User: The target is an SRPBCC domain-containing protein from Labedella. Where does my 63-residue minibinder sit on it?

Target: MPDVILTRRLDAPRDLVWRACTDPATFAAWFWPPRLEPRYVLDARVGGSWRVESPVALMAVGGVFAVVSPPELLVYSWRWDGEQEESRVELRLVPARERSTLLELTHTGISTDETAADLRQGWNDYLDRLPAALSERDG

Starting binder: SNPEKLYELVKTKTKEEAVKILQDKIIELEKMLKRGEGDKEEVEEYLQFARKLKKKISLSMLN

Structure prediction before any mutation:
Amino acid sequence: MPDVILTRRLDAPRDLVWRACTDPATFAAWFWPPRLEPRYVLDARVGGSWRVESPVALMAVGGVFAVVSPPELLVYSWRWDGEQEESRVELRLVPARERSTLLELTHTGISTDETAADLRQGWNDYLDRLPAALSERDG
Amino acid sequence: SNPEKLYELVKTKTKEEAVKILQDKIIELEKMLKRGEGDKEEVEEYLQFARKLKKKISLSMLN
């Protein structure tokens, strides 16, 4: 079965990275591009739901949190609205030198190589935007 | 029902225009499946293609 496995080194401590993955306002800063006008629900507790919906693109994705172990491990389900396949995302945060974080992402339960390639490209795009969101400034 | 023609059409459009064209095509193909129109496997394959292309354009996977 094809899996998506990605790693990123982030110049931020795990508690900031954790907040960027679990707080709706900070997650919104990096996940989907703003031109989609995405609306976010993140109830980051075991059994809580999450959802990102774009009224512009008429698409949505969401699921349920299975593991919420701050600041180390986040696990949730992933299903596109209108589609049957449900997959699983595991996000592990490992502390690294100089107050940085190694983010390890694993997306499993994907039935085809084509879907895995699409999800991999999507995750690469999202994660490429994450460092800028972690570089916050008082405005 | 021609994925290549759909791709060629949308690549000449703004992202907003492409998403609209793709959404309209998705609705059309969904209706065809409900009505049993056309070859089921071909319609399902085209629908999958259109949905994936819409996601790629919307999420900035195509430049």
């Amino acid at each position: 079965m094809p899996d998506v496995i990605l790693t990123r080194r982030l110049d931020a401590p795990r508690d900031l990275v954790w907040r960027a993955c679990t707080d709706p306002a900070t997650f919104a800063a990096w996940f989907w591009p703003p031109r989609l006008e995405p609306r976010y629900v993140l109830d980051a507790r075991v059994g809580g739901s999450w959802r990102v919906e774009s009224p512009v693109a008429l698409m949505a994705v969401g699921g349920v949190f299975a593991v919420v172990s701050p600041p180390e491990l986040l696990v949730y389900s992933w299903r596109w609205d209108g589609e049957q396949e449900e997959s699983r995302v595991e996000l592990r945060l490992v502390p690294a030198r100089e107050r940085s974080t190694l983010l390890e992402l694993t997306h499993t339960g994907i039935s085809t190589d084509e879907t895995a390639a699409d999800l991999r490209q999507g995750w690469n795009d999202y994660l490429d935007r994450l460092p800028a969101a972690l570089s916050e400034r008082d405005g | 029902s021609n994925p290549e023609k759909l791709y060629e059409l949308v690549k000449t459009k703004t992202k907003e225009e492409a998403v609209k064209i793709l959404q309209d095509k998705i609705i059309e193909l969904e209706k065809m499946l409900k009505r049993g129109e056309g070859d089921k496997e071909e319609v399902e394959e085209y629908l999958q293609f259109a949905r994936k292309l819409k996601k790629k354009i919307s999420l900035s996977m195509l430049n």

Expert: The site combines hydrophobic target residues, including W32, L58, M59 and W80, with charged ones: R35, E83, E114 and D118. The binder meets it with helices 2 and 3. All structures and binding effects here are computed rather than measured.

User: After V19S+K52L, does the binder bind more or less avidly?

Expert: Apparently neither; predicted binding is unchanged, so the starting design stays. In helix 2, S19 trades packing against target A57 for a hydrogen bond to its backbone. In helix 3, L52 loses the salt bridges to target E114 and D118. The pose also differs, complicating interpretation.

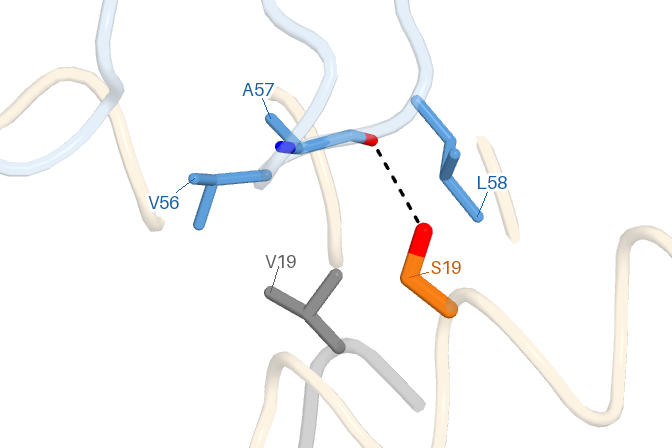
V19S beside target V56, A57 and L58, with the old side chain gray, the new orange and target residues blue. Each close-up shows one of several predicted models, with close polar atoms joined by dashes; the description keeps to bonds found in a majority of the models.

User: Would S58E hurt the binder's grip?

Expert: Yes, it is predicted to weaken binding. S58 in helix 3 touches target M59 and hydrogen-bonds through its backbone to target R35. Glutamate yields no reliable pose; perhaps its charge suits this hydrophobic neighborhood poorly.

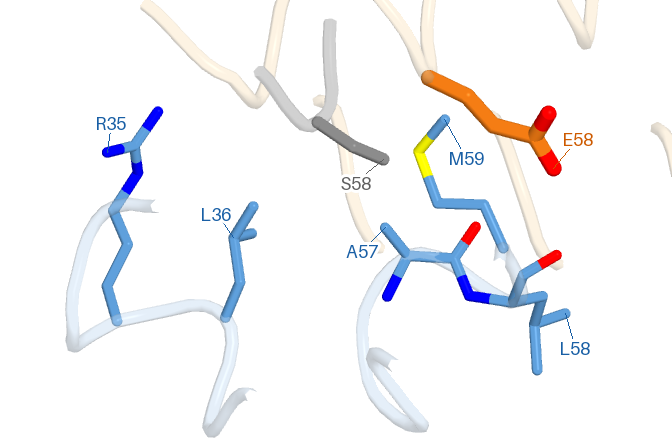
S58E near target R35 and M59.

User: I'm tempted to drop K15L. Would I miss a better binder?

Expert: Yes, keep it; predicted binding is far stronger, making it the best design so far. K15 in helix 2 sits against target R35, so leucine probably relieves repulsion between positive charges while packing against target V56. Binder V19 also gains contact with target L58.

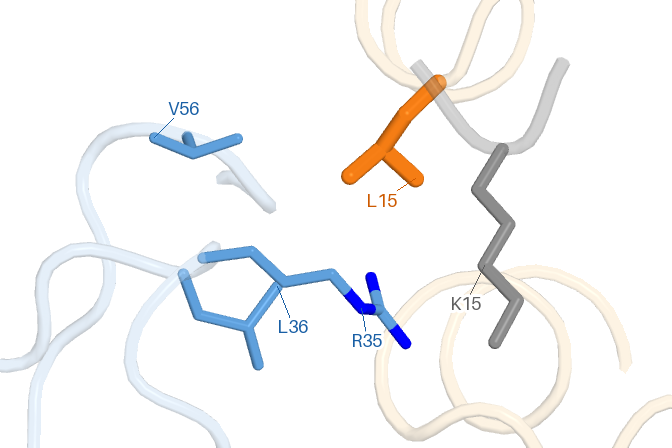
K15L near target R35 and V56.

User: With V19A added, is binding more or less avid?

Expert: Neither, by prediction, so V19 stays. Alanine still reaches target A57 and L58, suggesting a small side chain suffices.

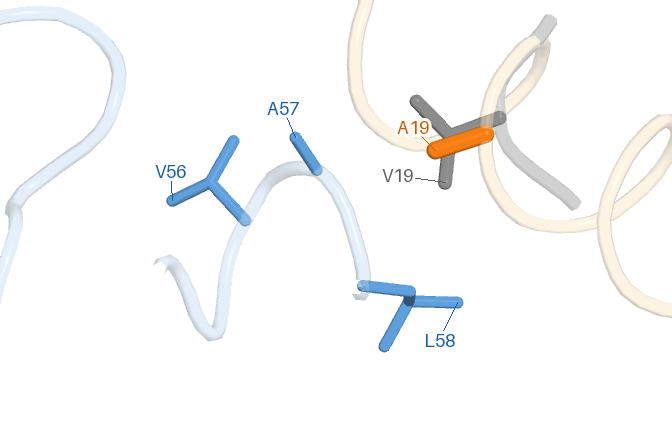
V19A beside target A57 and L58.

User: Would Q48Y+K56E loosen the grip?

Expert: Yes, modelled binding weakens. In helix 3, Q48 only grazes the target, whereas Y48 hydrogen-bonds to target D118. But E56 loses lysine's hydrogen bond to target Q121 and puts a negative charge near that same aspartate, possibly outweighing the gain.

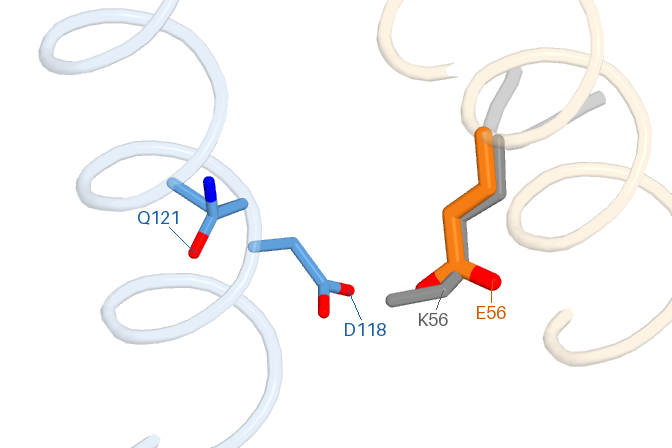
K56E near target D118 and Q121.

User: Would dropping S58K+M61L mean missing a better binder?

Expert: No, drop it; predicted binding falls sharply. S58 rests against target L36 and M59, while binder M61 has no consistent contact. The candidate has no dependable pose, so contacts cannot show which substitution is responsible.

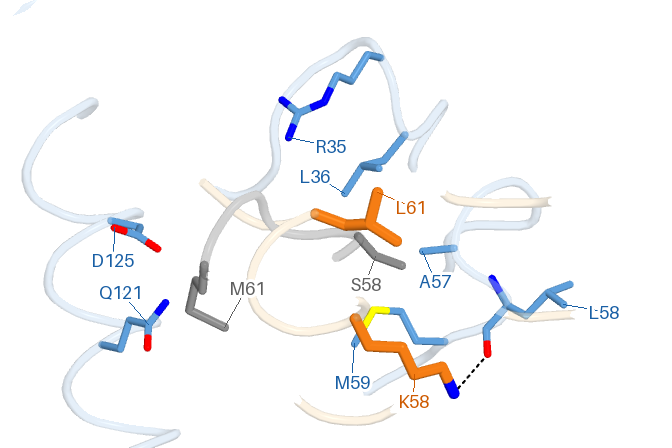
S58K+M61L with target L36, M59 and Q121.

User: After K55M+S58F, does it bind more or less avidly?

Expert: More avidly, the prediction says, and this becomes the best design so far. M55 gives up lysine's salt bridge to target E83, keeps touching target W80 and adds target M59 and D118. F58 extends serine's packing to target W32, A57 and W80 as the pose shifts. Burying more hydrophobic surface plausibly helps, though neither substitution is isolated.

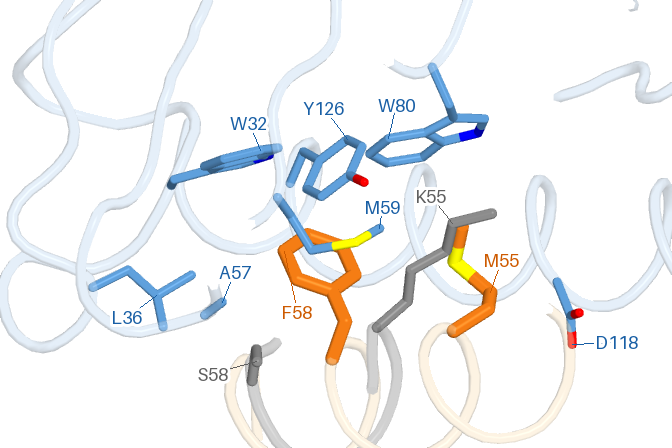
K55M+S58F among target W32, L36, M59 and W80.

User: Would K20T+K54I hurt its hold?

Expert: Yes, weaker binding is expected. Position 20 in helix 2 just brushes target L58 either way. In helix 3, I54 keeps contact with target M59 but loses lysine's packing against target L58 and the hydrogen bond to that residue's backbone.

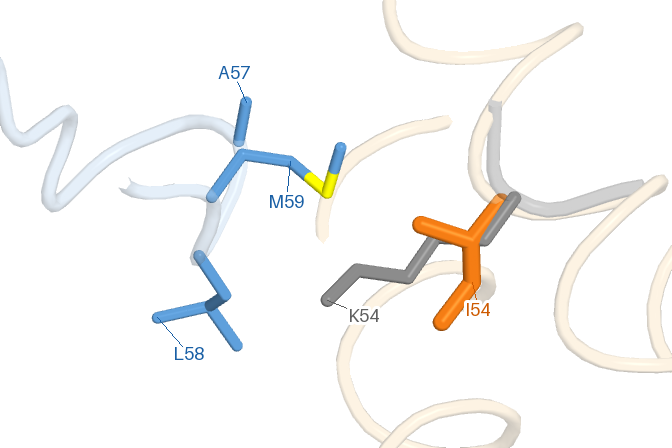
K54I beside target L58 and M59.

User: If I skip L62D+N63R, do I lose a better binder?

Expert: No, computed binding is far weaker. Near the binder's C-terminus, L62 lies against target P33, D125 and Y126. Aspartate gains a salt bridge to target R129, but sheds hydrophobic packing and sits beside negative target D125, probably a poor trade. R63 touches target Q121, whereas asparagine skims target D125.

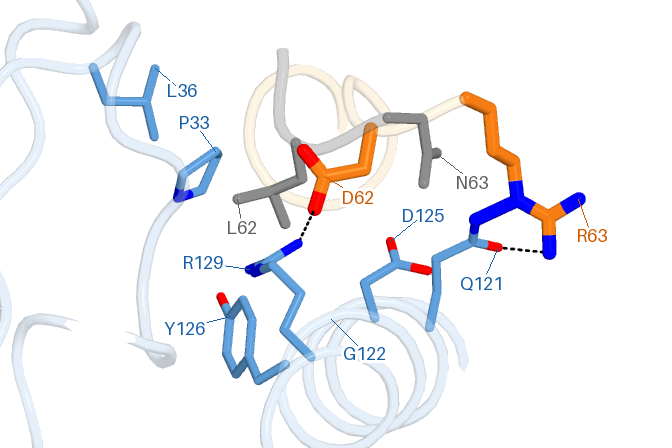
L62D+N63R near target P33, D125, Y126 and R129.

User: Does V19A+R51K make binding more or less avid?

Expert: More avid, by prediction, and both enter the best design so far. K51 in helix 3 keeps arginine's hydrogen bond to the backbone of target G82 and adds a salt bridge to target E83. A19 retains target A57 but loses target L58, while binder E16 gains a salt bridge to target R35. V19A alone looks neutral in the earlier design, hinting at R51K, but the background differs.

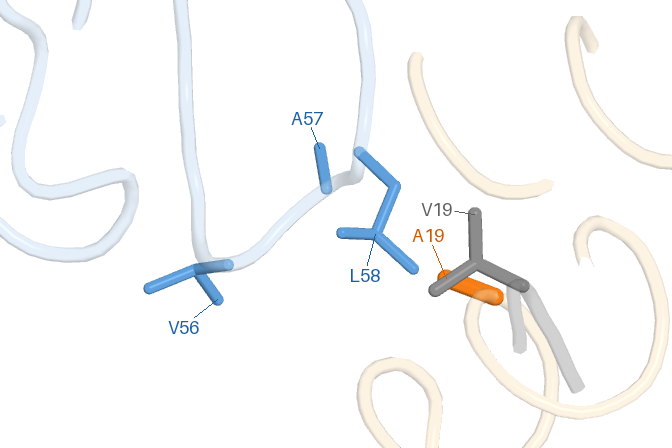
V19A near target V56, A57 and L58.

User: Would K20T alone hurt the grip?

Expert: No, predicted binding holds steady, and K20 stays. Both side chains merely graze target L58. This points to K54I as the likely liability in the earlier pair.

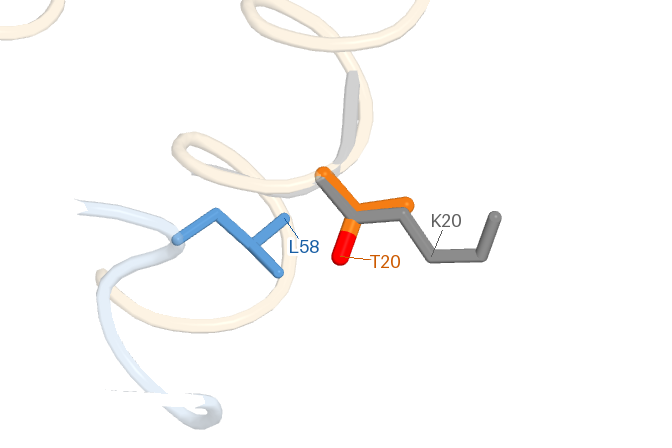
K20T beside target L58.

User: I'm tempted to drop E16D. Would I miss an improvement?

Expert: No, it is modelled to bind about the same, so E16 stays. The shorter acid in helix 2 loses contact with target V56 but preserves the salt bridge to target R35.

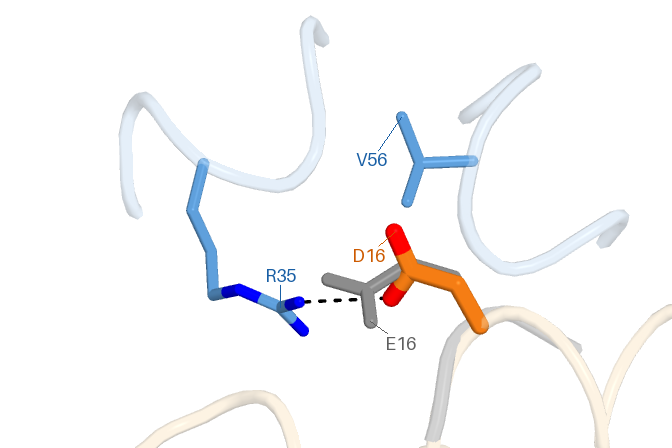
E16D near target R35 and V56.

User: After K51I+F58L, is binding more or less avid?

Expert: Less avid, according to the prediction. I51 touches target E83 but cannot form lysine's salt bridge or hydrogen bond. Leucine at binder position 58 keeps target L36, M59 and W80 but misses target W32. Either loss could matter.

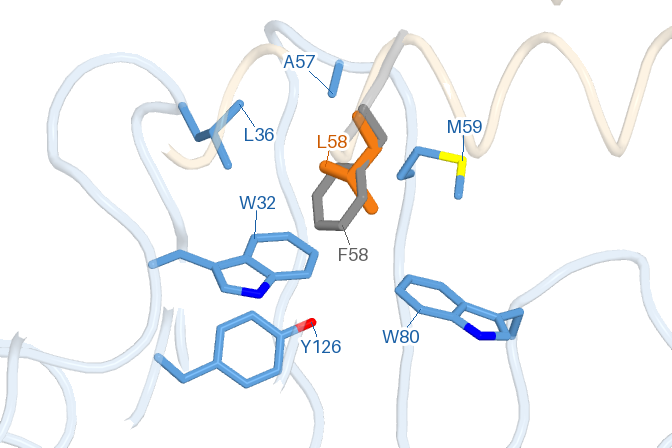
F58L among target W32, L36, M59 and W80.

User: Would N2P weaken its hold?

Expert: No, binding is expected to stay level, and N2 remains. Neither residue at this helix 1 position makes lasting contact with the target.

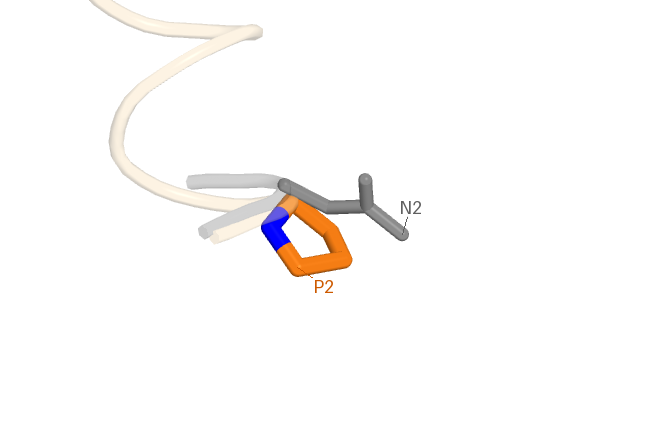
N2P, with no target residue close enough to draw.

User: Would leaving out K20R+F58I cost me a better candidate?

Expert: No, leave it out; predicted binding declines steeply. R20 now packs against target L58, but I58 retains only target M59, losing target W32, L36 and W80. Binder K51, K54 and M55 also lose contacts. The shorter, beta-branched isoleucine probably cannot fill the ring's space.

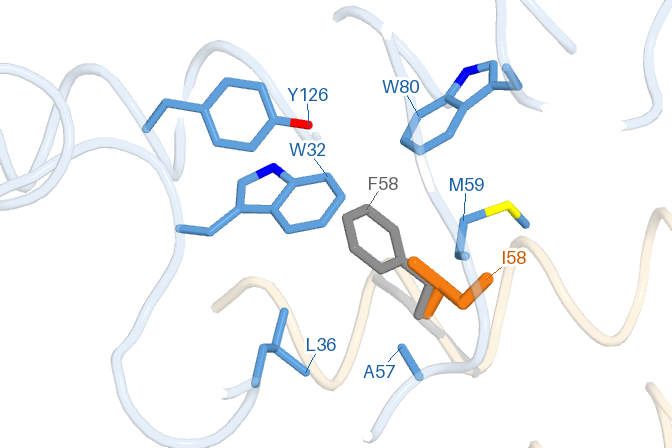
F58I among target W32, L36, M59 and W80.

User: With L15P+M55K, does it bind more or less avidly?

Expert: Apparently neither; computed binding is similar, so neither is adopted. Position 15 now only skims target R35, as leucine or proline. K55 still lies against target M59 and W80, and pairs with target E83 as binder K51 loses that salt bridge. Methionine therefore seems dispensable.

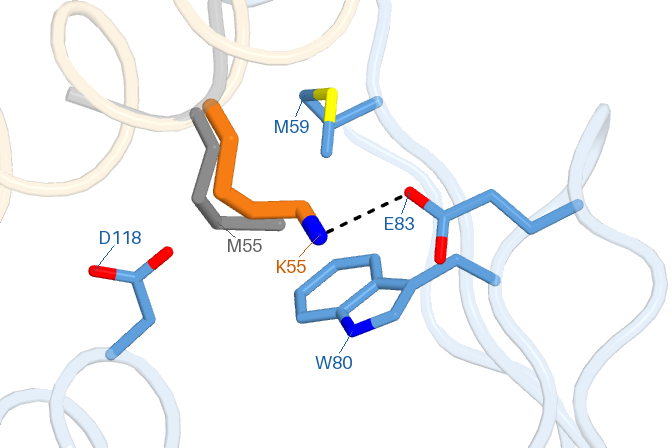
M55K near target M59, W80 and E83.

User: Would A19F+L62W hurt the grip?

Expert: Yes, modelled binding weakens. F19 adds contact with target V56, and W62 with target W32 and L36. However, binder E16 loses target R35 and V56, and binder M61 loses target A57. The extra bulk may displace useful neighbors.

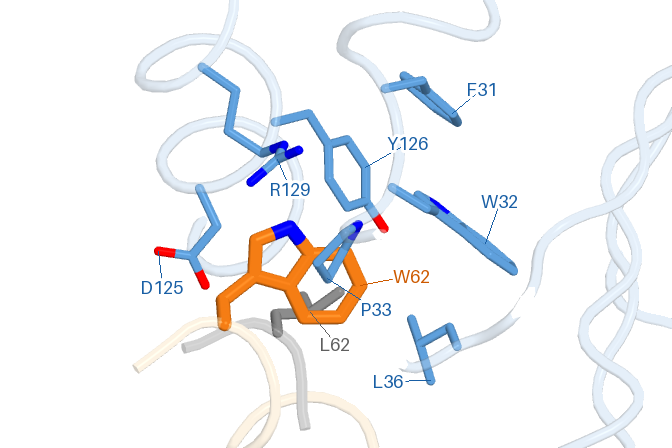
L62W near target W32, P33, L36 and Y126.

User: If I drop M55K+F58S, am I missing a better binder?

Expert: No, predicted binding is much weaker. S58 hydrogen-bonds to the backbone of target A57 but abandons target W32, L36 and W80. K55 exchanges methionine's packing for a salt bridge to target E83. Since M55K is tolerated in the candidate retaining F58, losing the ring is the likelier cause.

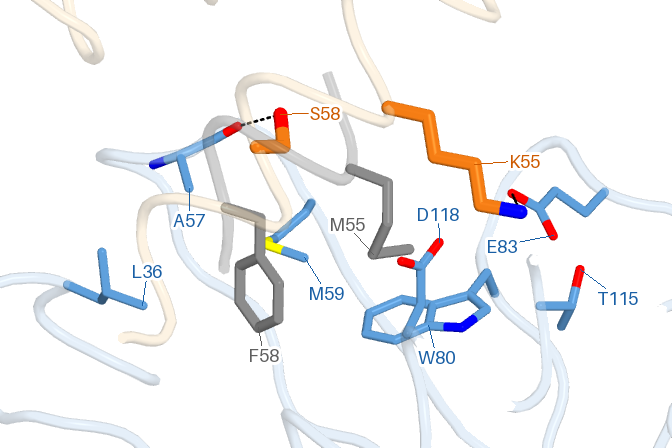
M55K+F58S near target A57, M59, W80 and E83.

User: After Q23E+N63S, is binding more or less avid?

Expert: Predicted binding looks unchanged, so neither is kept. Position 23 in helix 2 still rests against target L58, and the binder's terminal residue still hardly reaches target R35 and D125.

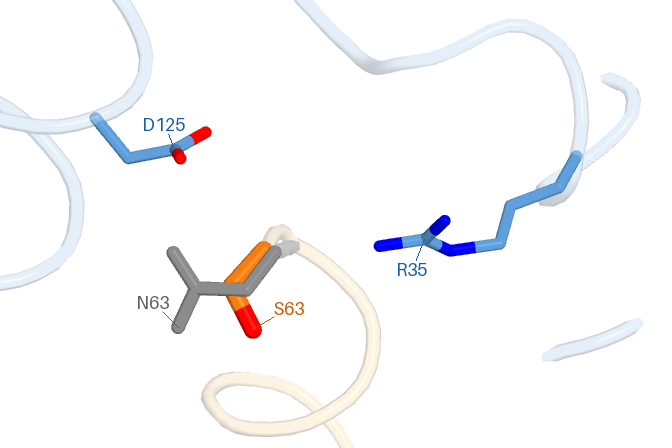
N63S near target R35 and D125.

User: Which design is best overall?

Expert: The one carrying K15L+V19A+R51K+K55M+S58F. It has a confidently modelled interface and is predicted to bind far better than the start.

Final binder: SNPEKLYELVKTKTLEEAAKILQDKIIELEKMLKRGEGDKEEVEEYLQFAKKLKMKIFLSMLN

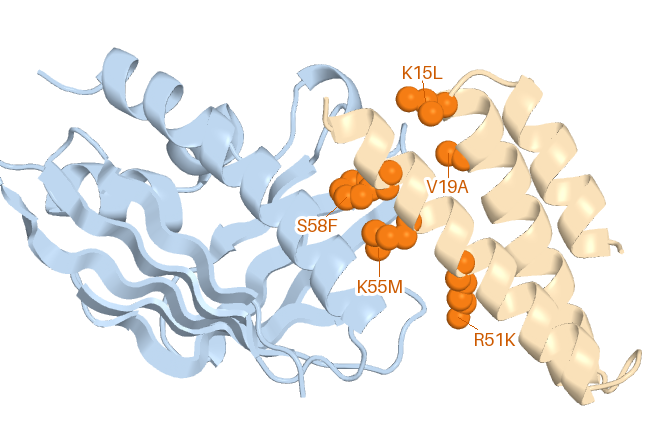
The final complex, with the target pale blue, the binder pale orange and side chains that differ from the start as orange spheres.

User: What does this target want from a binder?

Expert: The predictions favor a hydrophobic face on helix 3, centered on phenylalanine at position 58 against target W32, L36, M59 and W80. Candidates replacing it with leucine, isoleucine or serine all fare worse, though each carries another substitution. Alongside it, they favor a long side chain, methionine or lysine, at 55, and leucine at 62 against target P33 and Y126.

Around that core, they favor lysines: binder K51 by target G82 and E83, binder K54 at the backbone of target L58, and binder K56 by target D118. In helix 2, position 15 does better uncharged, either acid at 16 can pair with target R35, and a small residue suffices at 19. They suggest avoiding charge at binder position 58, added bulk at 19 and 62 together, positive charge beside target R35, and negative charge beside target D118 or D125.